# Mutating an antibody Fv against a cupin barrel protein

The target is a Cupin 2 conserved barrel domain-containing protein from Rhodospirillales, possibly a single domain of it.

Target sequence: MSVQAYHQSLETKGYDAPVEKTWTPHRLNDTHTHDVDLYLYILDGEMTVSGPGYSTVCRPGDTIEVPGSQDHVEQVGDQGVRFLVATRPAGA

Starting Fv, with heavy (HC) and light (LC) chains each numbered sequentially: VH: EVQLVESGGGLVQPGGSLRLSCAASGFTIRYYLMHWVRQAPGKGLEWVAYIFTYTDVKYYADSVKGRFTISADTSKNTAYLQMNSLRAEDTAVYYCARLGHGPIDMSRYIAYWGQGTLVTVSS VL: DIQMTQSPSSLSASVGDRVTITCRASQSDEDDLAWYQQKPGKAPKLLIYSADKLGSGVPSRFSGSRSGTDFTLTISSLQPEDFATYYCQQHLGYDYTFGQGTKVEIK

Computed backbone of the complex, before any changes:
Amino acid sequence: MSVQAYHQSLETKGYDAPVEKTWTPHRLNDTHTHDVDLYLYILDGEMTVSGPGYSTVCRPGDTIEVPGSQDHVEQVGDQGVRFLVATRPAGA
Amino acid sequence: EVQLVESGGGLVQPGGSLRLSCAASGFTIRYYLMHWVRQAPGKGLEWVAYIFTYTDVKYYADSVKGRFTISADTSKNTAYLQMNSLRAEDTAVYYCARLGHGPIDMSRYIAYWGQGTLVTVSS
Amino acid sequence: DIQMTQSPSSLSASVGDRVTITCRASQSDEDDLAWYQQKPGKAPKLLIYSADKLGSGVPSRFSGSRSGTDFTLTISSLQPEDFATYYCQQHLGYDYTFGQGTKVEIK
Repeated sequence: MSVQAYHQSLETKGYDAPVEKTWTPHRLNDTHTHDVDLYLYILDGEMTVSGPGYSTVCRPGDTIEVPGSQDHVEQVGDQGVRFLVATRPAGA
Repeated sequence: EVQLVESGGGLVQPGGSLRLSCAASGFTIRYYLMHWVRQAPGKGLEWVAYIFTYTDVKYYADSVKGRFTISADTSKNTAYLQMNSLRAEDTAVYYCARLGHGPIDMSRYIAYWGQGTLVTVSS
Repeated sequence: DIQMTQSPSSLSASVGDRVTITCRASQSDEDDLAWYQQKPGKAPKLLIYSADKLGSGVPSRFSGSRSGTDFTLTISSLQPEDFATYYCQQHLGYDYTFGQGTKVEIK
């Protein structure tokens, strides 16, 4: 997906304006949840997002949505990751 | 409630082997990193290894790499530390540990510790 | 490699004293530092996570703060049950690094 398509989809899906984040290589966020739904777009590097029944390697141009109550793990690749993250109220 | 119970410690000669077990209850180990942390008598805490069985990821401290193997049996909800080529400096209380659960910042620190099991490496 | 320098290595204090322990990290990723308390013969207990947030059931006399790569644990009014060894711990990447500890003893 292009970054323009990601931005266009935010309003349709009901997400707020995204924030850019950068995480260091090998960062591991163990099983956790969020109070909001997340919608990520990978700009650079690589991150694996895992949850019940899935494990997805996200690379530049990939998107992933994580529901607010869903347990998940994030593991950052060898070169770090730079990404956009947008949020919306859980279940929206 | 989350509980971690270590076993398998004891006295062993240098060059010998031991296998430690960590029986977990109150959660499914498949979805959490399981850690080993050790503390030599009168010394500070030293992280040893972790395993994430869901993605089959393992990491070791340099001091044990090549000698220790971390593993898990999800059907028994138990993590293991196989310790080979033991040295006197491996003498320690070995703790099994798990990170917190909740918001992301709680999931980055050790919240649950077992009681520890003593390993003594002495001739 | 992450290096943690914790100071002092020990201190003596009286009940009611304000106690400050510091931990200097060689590098930092956000506010990713925790403080643990350990009493003799017991497993460590989490006090502070994310540099300044109280762990569950931790009394409000404990606080944490950060200035750059310098992290501080403060006990505002030392109680008898606070005589213990305190460790800082940082997690960057897959490296878990503990400070060498600070033993707080009764004066």

All structures and binding effects described here are computed predictions, not measurements.

## CDR-H3 and the light chain's CDR-L3

The first variant, HC H101Y + LC L92E, ranks better than the starting design. In CDR-H3, the histidine lies against target T31 and hydrogen-bonds to target D71. Tyrosine keeps both interactions and adds packing against target H32 and D71, while HC S107 gains contacts with target D30 and H32. LC E92 only grazes target T24. The larger ring may fit this loop more fully, though the pair does not separate the effects. Both mutations enter the running best.

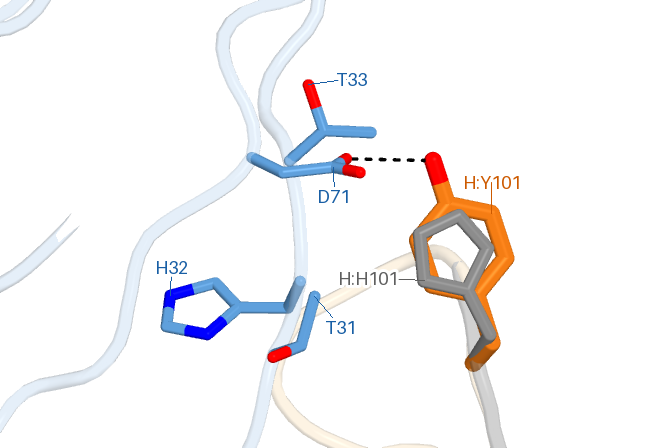
HC H101Y is shown with the old side chain in gray, the new one in orange, and target T31, H32, T33 and D71 in blue. Each close-up shows one of several predicted models, with close polar atoms joined by dashes; the text counts only contacts that most of the models share.

With HC I104S, predicted binding is far weaker than for the running best. Isoleucine nestles against target W23, N29 and H32, whereas the serine variant cannot be placed reliably. A small polar side chain probably cannot replace that nonpolar bulk.

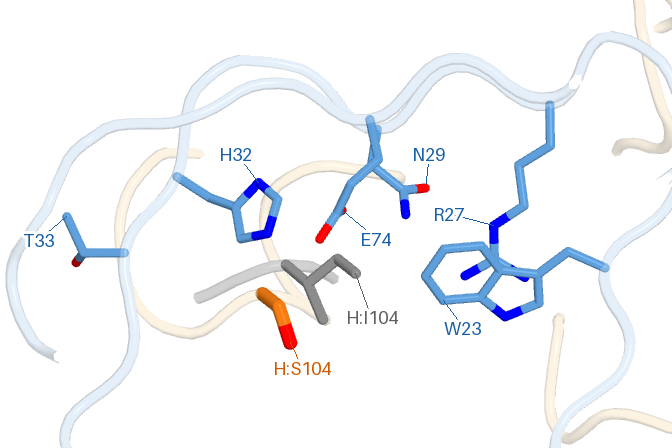
HC I104S is shown near target W23, N29 and H32.

HC Y101K + LC Y94H ranks far worse. The tyrosines rest on target T31, H32 and D71 and on target H26, respectively, and without them no dependable binding arrangement emerges. Lost ring packing is a plausible cause, at either site or both.

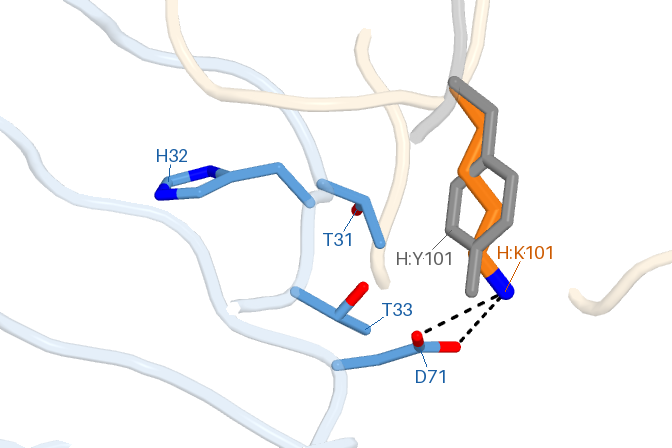
HC Y101K appears beside target T31, H32 and D71.

## CDR-H2 and the target's strands

HC Y50K + LC G93S is less likely to bind, by the model. HC Y50 only brushes target L28, as LC G93 does target P25 and H26. The variant's placement is uncertain, and these light contacts do not explain the decline.

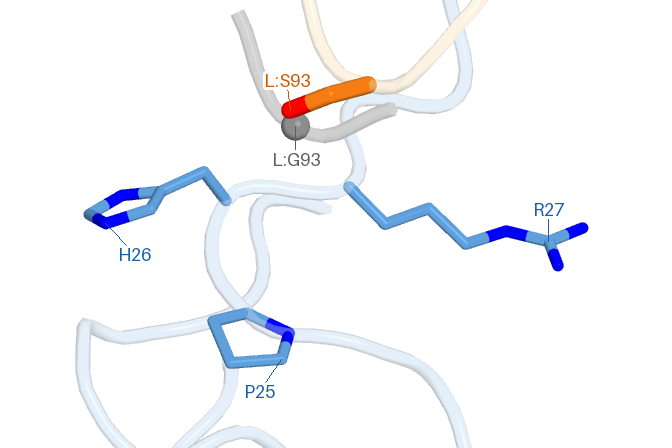
LC G93S is drawn with target P25, H26 and R27.

The pair HC Y54F + HC Y101H is predicted to diminish binding. HC Y54 lies against target S50 and G51 and hydrogen-bonds to the backbone of target G51, G53 and Y54. Phenylalanine lacks its hydroxyl, while the other mutation restores the starting histidine. With no reliable structure, this variant alone cannot show which matters.

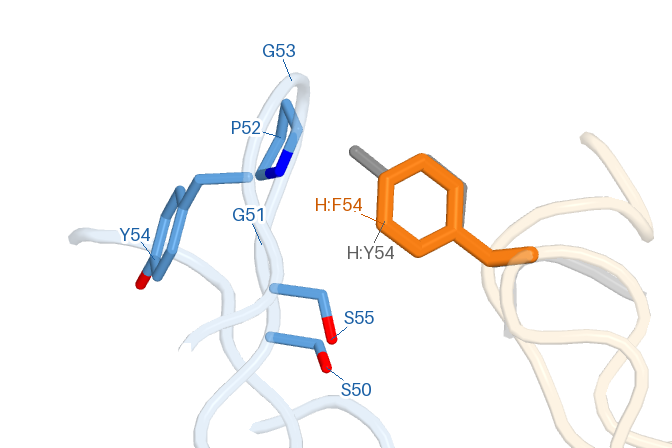
HC Y54F is shown along target residues S50 to S55.

On its own, HC Y54F ranks about the same as the running best and is not retained. The ring still meets target S50, but the hydrogen bonds disappear, as does HC S107's packing on target H32. The hydroxyl thus seems dispensable, perhaps because water can satisfy those backbone groups. This points to HC Y101H as the cause of the previous decline.

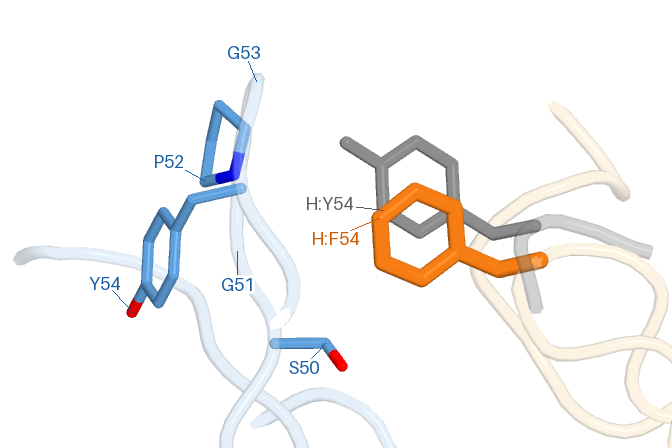
HC Y54F appears with target S50, G51, G53 and Y54.

Predicted binding is weaker for HC Y54A + HC T55V. Alanine removes the whole ring, and valine, though shaped like threonine, cannot make its hydrogen bond to target Q75. Either loss could explain why the model finds no convincing fit.

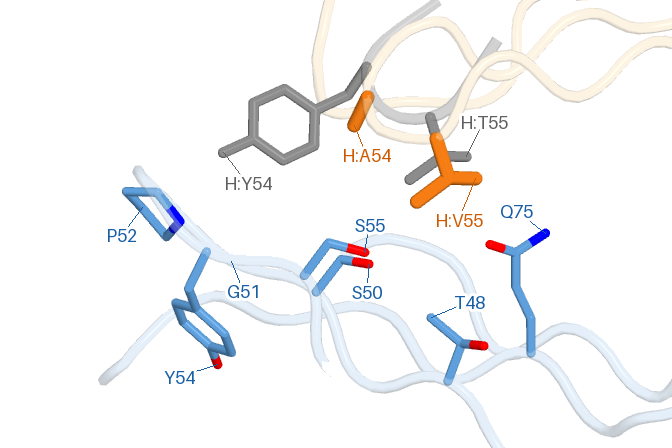
HC Y54A + HC T55V is shown near target S50, G51 and Q75.

## The heavy chain around target L28 and D30

HC L33A, in CDR-H1, is predicted to boost binding greatly and joins the running best. Leucine presses against target L28 and D30. Alanine gives up that packing but keeps the backbone hydrogen bond to target D30. No new contact explains the gain. Leucine may crowd this spot, since a side chain can touch the target without helping.

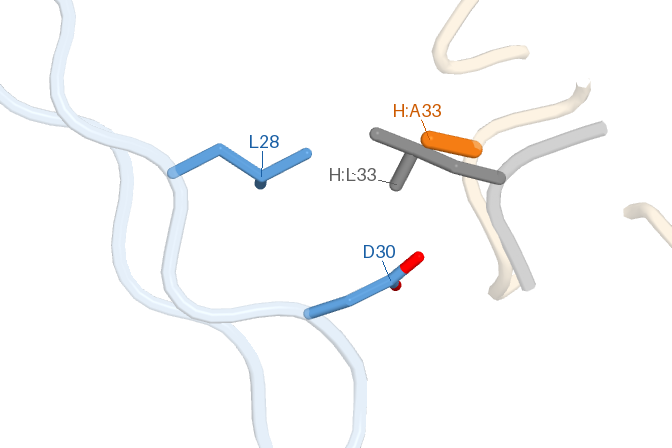
HC L33A is drawn beside target L28 and D30.

HC L99K + HC Y101R ranks far worse than the new running best. The original residues pack against target D30 and against target T31, H32 and D71, respectively. Positive charges might seem suited to those aspartates, yet the model cannot settle on a complex. The cost of stripping water from charged groups may outweigh the attraction.

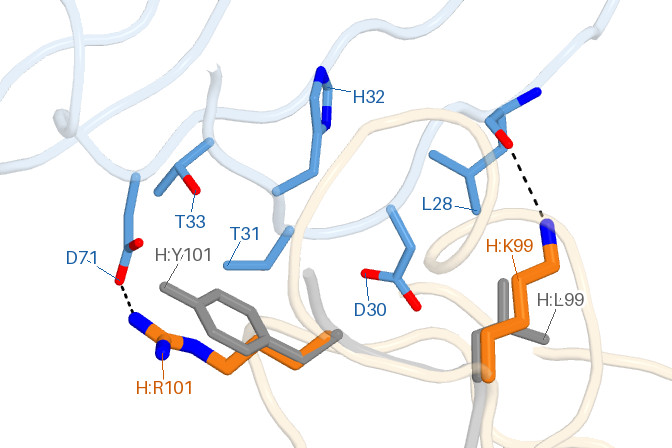
HC L99K + HC Y101R appears with target D30, T31, H32 and D71.

Tried again with HC A33 in place, HC I104S makes the modelled interface deteriorate sharply. This time the contacts can be read: serine merely skims target T33, and the packing on target W23, N29 and H32 is gone. HC Y54 also loses its packing against target Y54. In this arrangement, the isoleucine appears to act as an anchor.

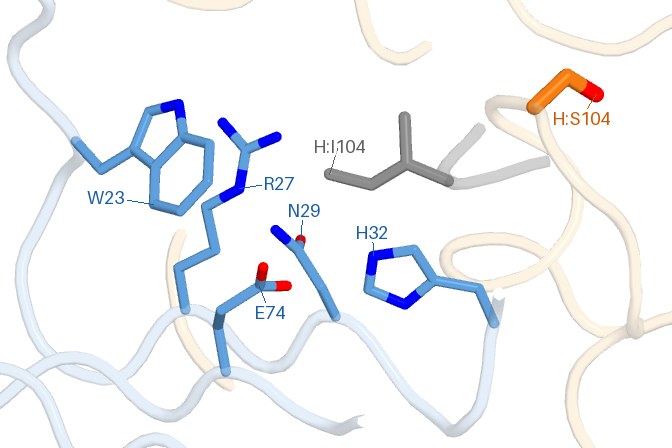
HC I104S is drawn with target W23, R27, N29, H32 and E74.

By the model, HC F52L + HC Y101G is far less likely to bind. Leucine replaces a ring that covers target V73 and Q75, and glycine removes the side chain facing target T31, H32 and D71. No trustworthy structure results. Lost packing and a more flexible CDR-H3 could both contribute.

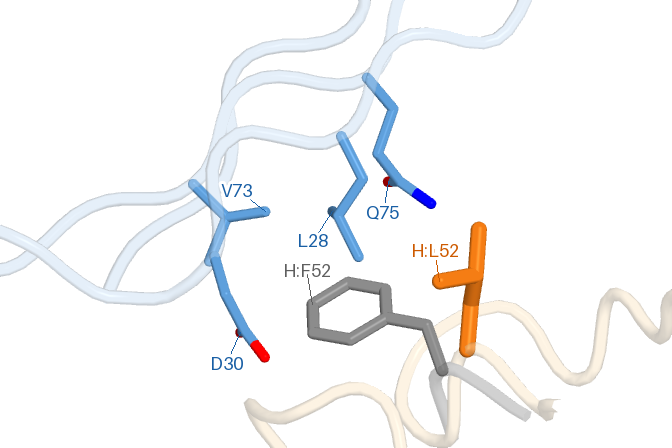
HC F52L, with the variant laid onto the earlier design's pose, is shown near target L28, D30, V73 and Q75.

## Along the CDR-H3 loop

HC Y101R + HC P103Y ranks worse. Arginine forms a salt bridge with target D71 but loses the tyrosine's packing. HC Y103 grazes target T33 and H34, much as proline grazes target H32 and T33. The binder also shifts: HC A33 gains packing on target D30, HC F52 trades target Q75 for L28 and D30, and HC Y54 loses hydrogen bonds to target G51 and Y54. The salt bridge apparently does not repay what is lost.

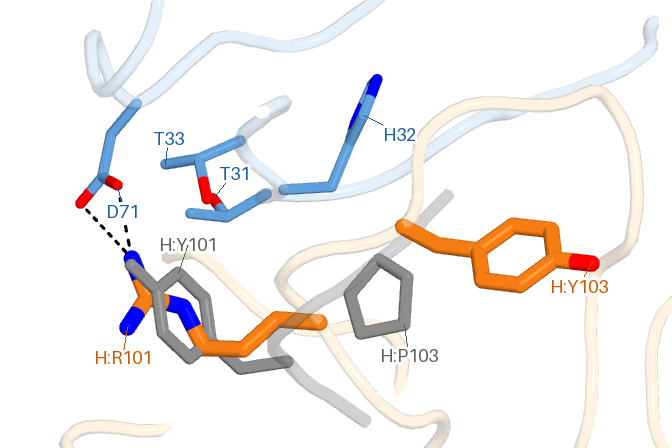
HC Y101R + HC P103Y is shown with target T31, H32, T33 and D71.

With HC M106F + HC R108Q, the modelled interface improves, and both mutations are carried forward. Methionine has no consistent contact, whereas phenylalanine settles among target K21, W23, H34, L38, E74 and V85, and its backbone hydrogen-bonds to target R27. Glutamine removes a positive charge close to that arginine, keeps the hydrogen bond to target N29 and adds one to the backbone of target L28.

The binder shifts here too, with the same gains and losses at HC A33, F52 and Y54 as in the previous variant, so those alone cannot explain the outcome. Burial of the ring and relief of charge repulsion are likelier causes, though neither is tested alone.

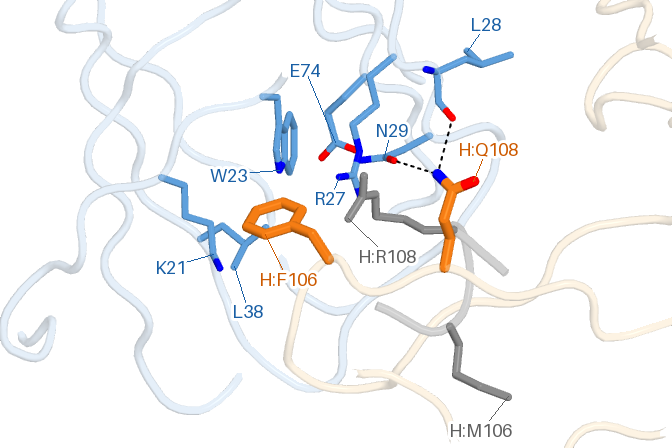
HC M106F + HC R108Q, with the old binder laid onto the new pose, appears among target K21, W23, R27, N29, L38 and E74.

## Contacts along target R27 to D35

HC Y32F + LC D32E leaves predicted binding essentially unchanged and is not kept. Either ring rests on target T31, suggesting that the hydroxyl adds little. In CDR-L1, the longer glutamate loses the aspartate's salt bridge to target R27, at no evident net cost.

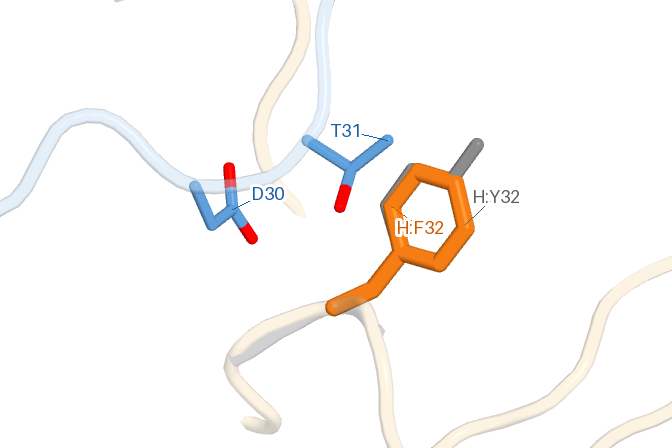
HC Y32F is shown beside target D30 and T31.

For HC F52R, predicted binding is much weaker. Phenylalanine now sits against target L28, D30 and V73, and the arginine variant has no well-defined placement. Despite the nearby aspartate, this largely hydrophobic patch probably suits a ring better than a charge.

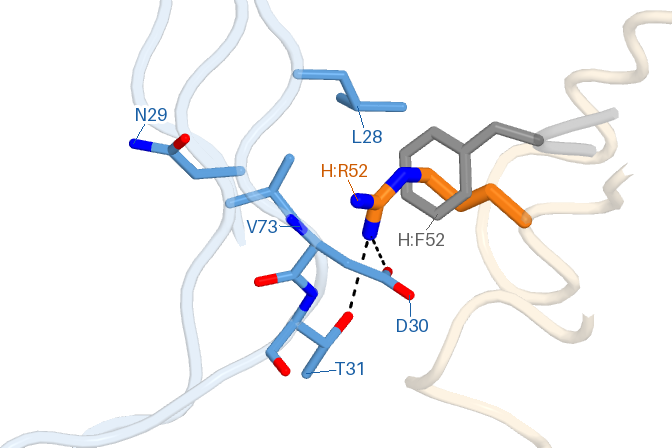
HC F52R appears near target L28, D30 and V73.

HC A33Y + HC P103L ranks far worse. HC A33 fits against target D30 and hydrogen-bonds to it, while HC P103 makes a backbone hydrogen bond with target D35. The variant yields no reliable complex. Tyrosine may overfill a site where alanine already outranks leucine, and losing proline may loosen the loop.

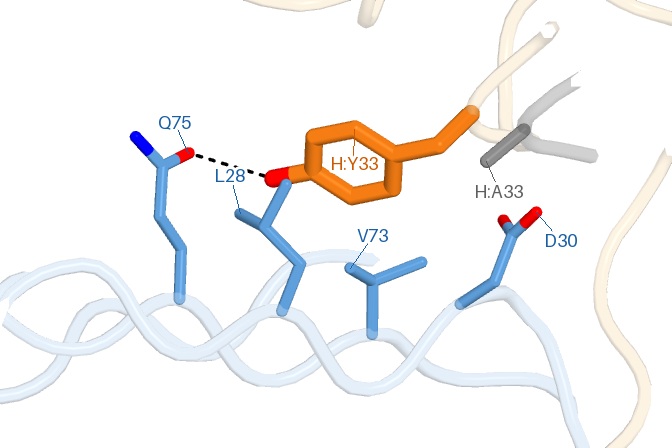
HC A33Y is drawn with target L28, D30, V73 and Q75.

## The whole interface

The best design overall carries HC L33A + HC H101Y + HC M106F + HC R108Q + LC L92E. It ranks far better than the start, and its interface is modelled with confidence.

Final sequence: VH: EVQLVESGGGLVQPGGSLRLSCAASGFTIRYYAMHWVRQAPGKGLEWVAYIFTYTDVKYYADSVKGRFTISADTSKNTAYLQMNSLRAEDTAVYYCARLGYGPIDFSQYIAYWGQGTLVTVSS VL: DIQMTQSPSSLSASVGDRVTITCRASQSDEDDLAWYQQKPGKAPKLLIYSADKLGSGVPSRFSGSRSGTDFTLTISSLQPEDFATYYCQQHEGYDYTFGQGTKVEIK

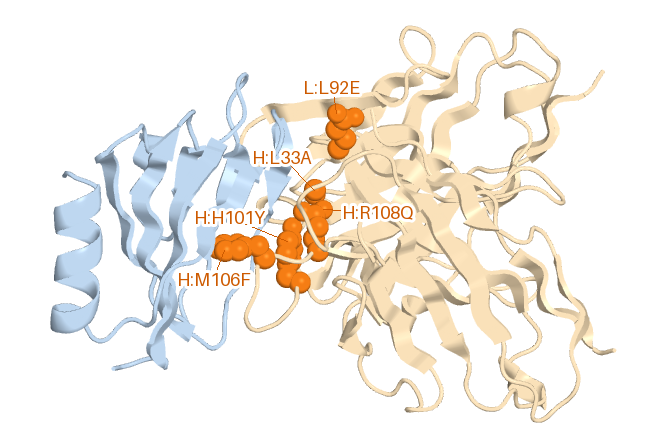
The final complex shows the target in pale blue, the binder in pale orange, and side chains that differ from the start as orange spheres.

The predictions favor aromatic side chains at the heart of the interface: HC F52 against target L28 and V73, HC Y101 on the loop (now at target N29, D30 and H32), and HC F106 beside target W23, L38 and V85. They also favor a small residue at HC 33 and, together with HC F106, a neutral hydrogen-bonding one at HC 108, near target R27 and N29.

At the edges, they support keeping a ring at HC 54, with or without its hydroxyl, along with HC T55, HC P103 and LC Y94, though the need for each rests on paired mutations. HC I104 matters greatly before the binder shifts, but is not a steady contact afterward and is not retested.

The changes to avoid, by the model, are bulk at HC 33, trimming well-packed CDR-H3 side chains to serine or glycine, and replacing packing residues with lysine or arginine, even next to target D30 or D71.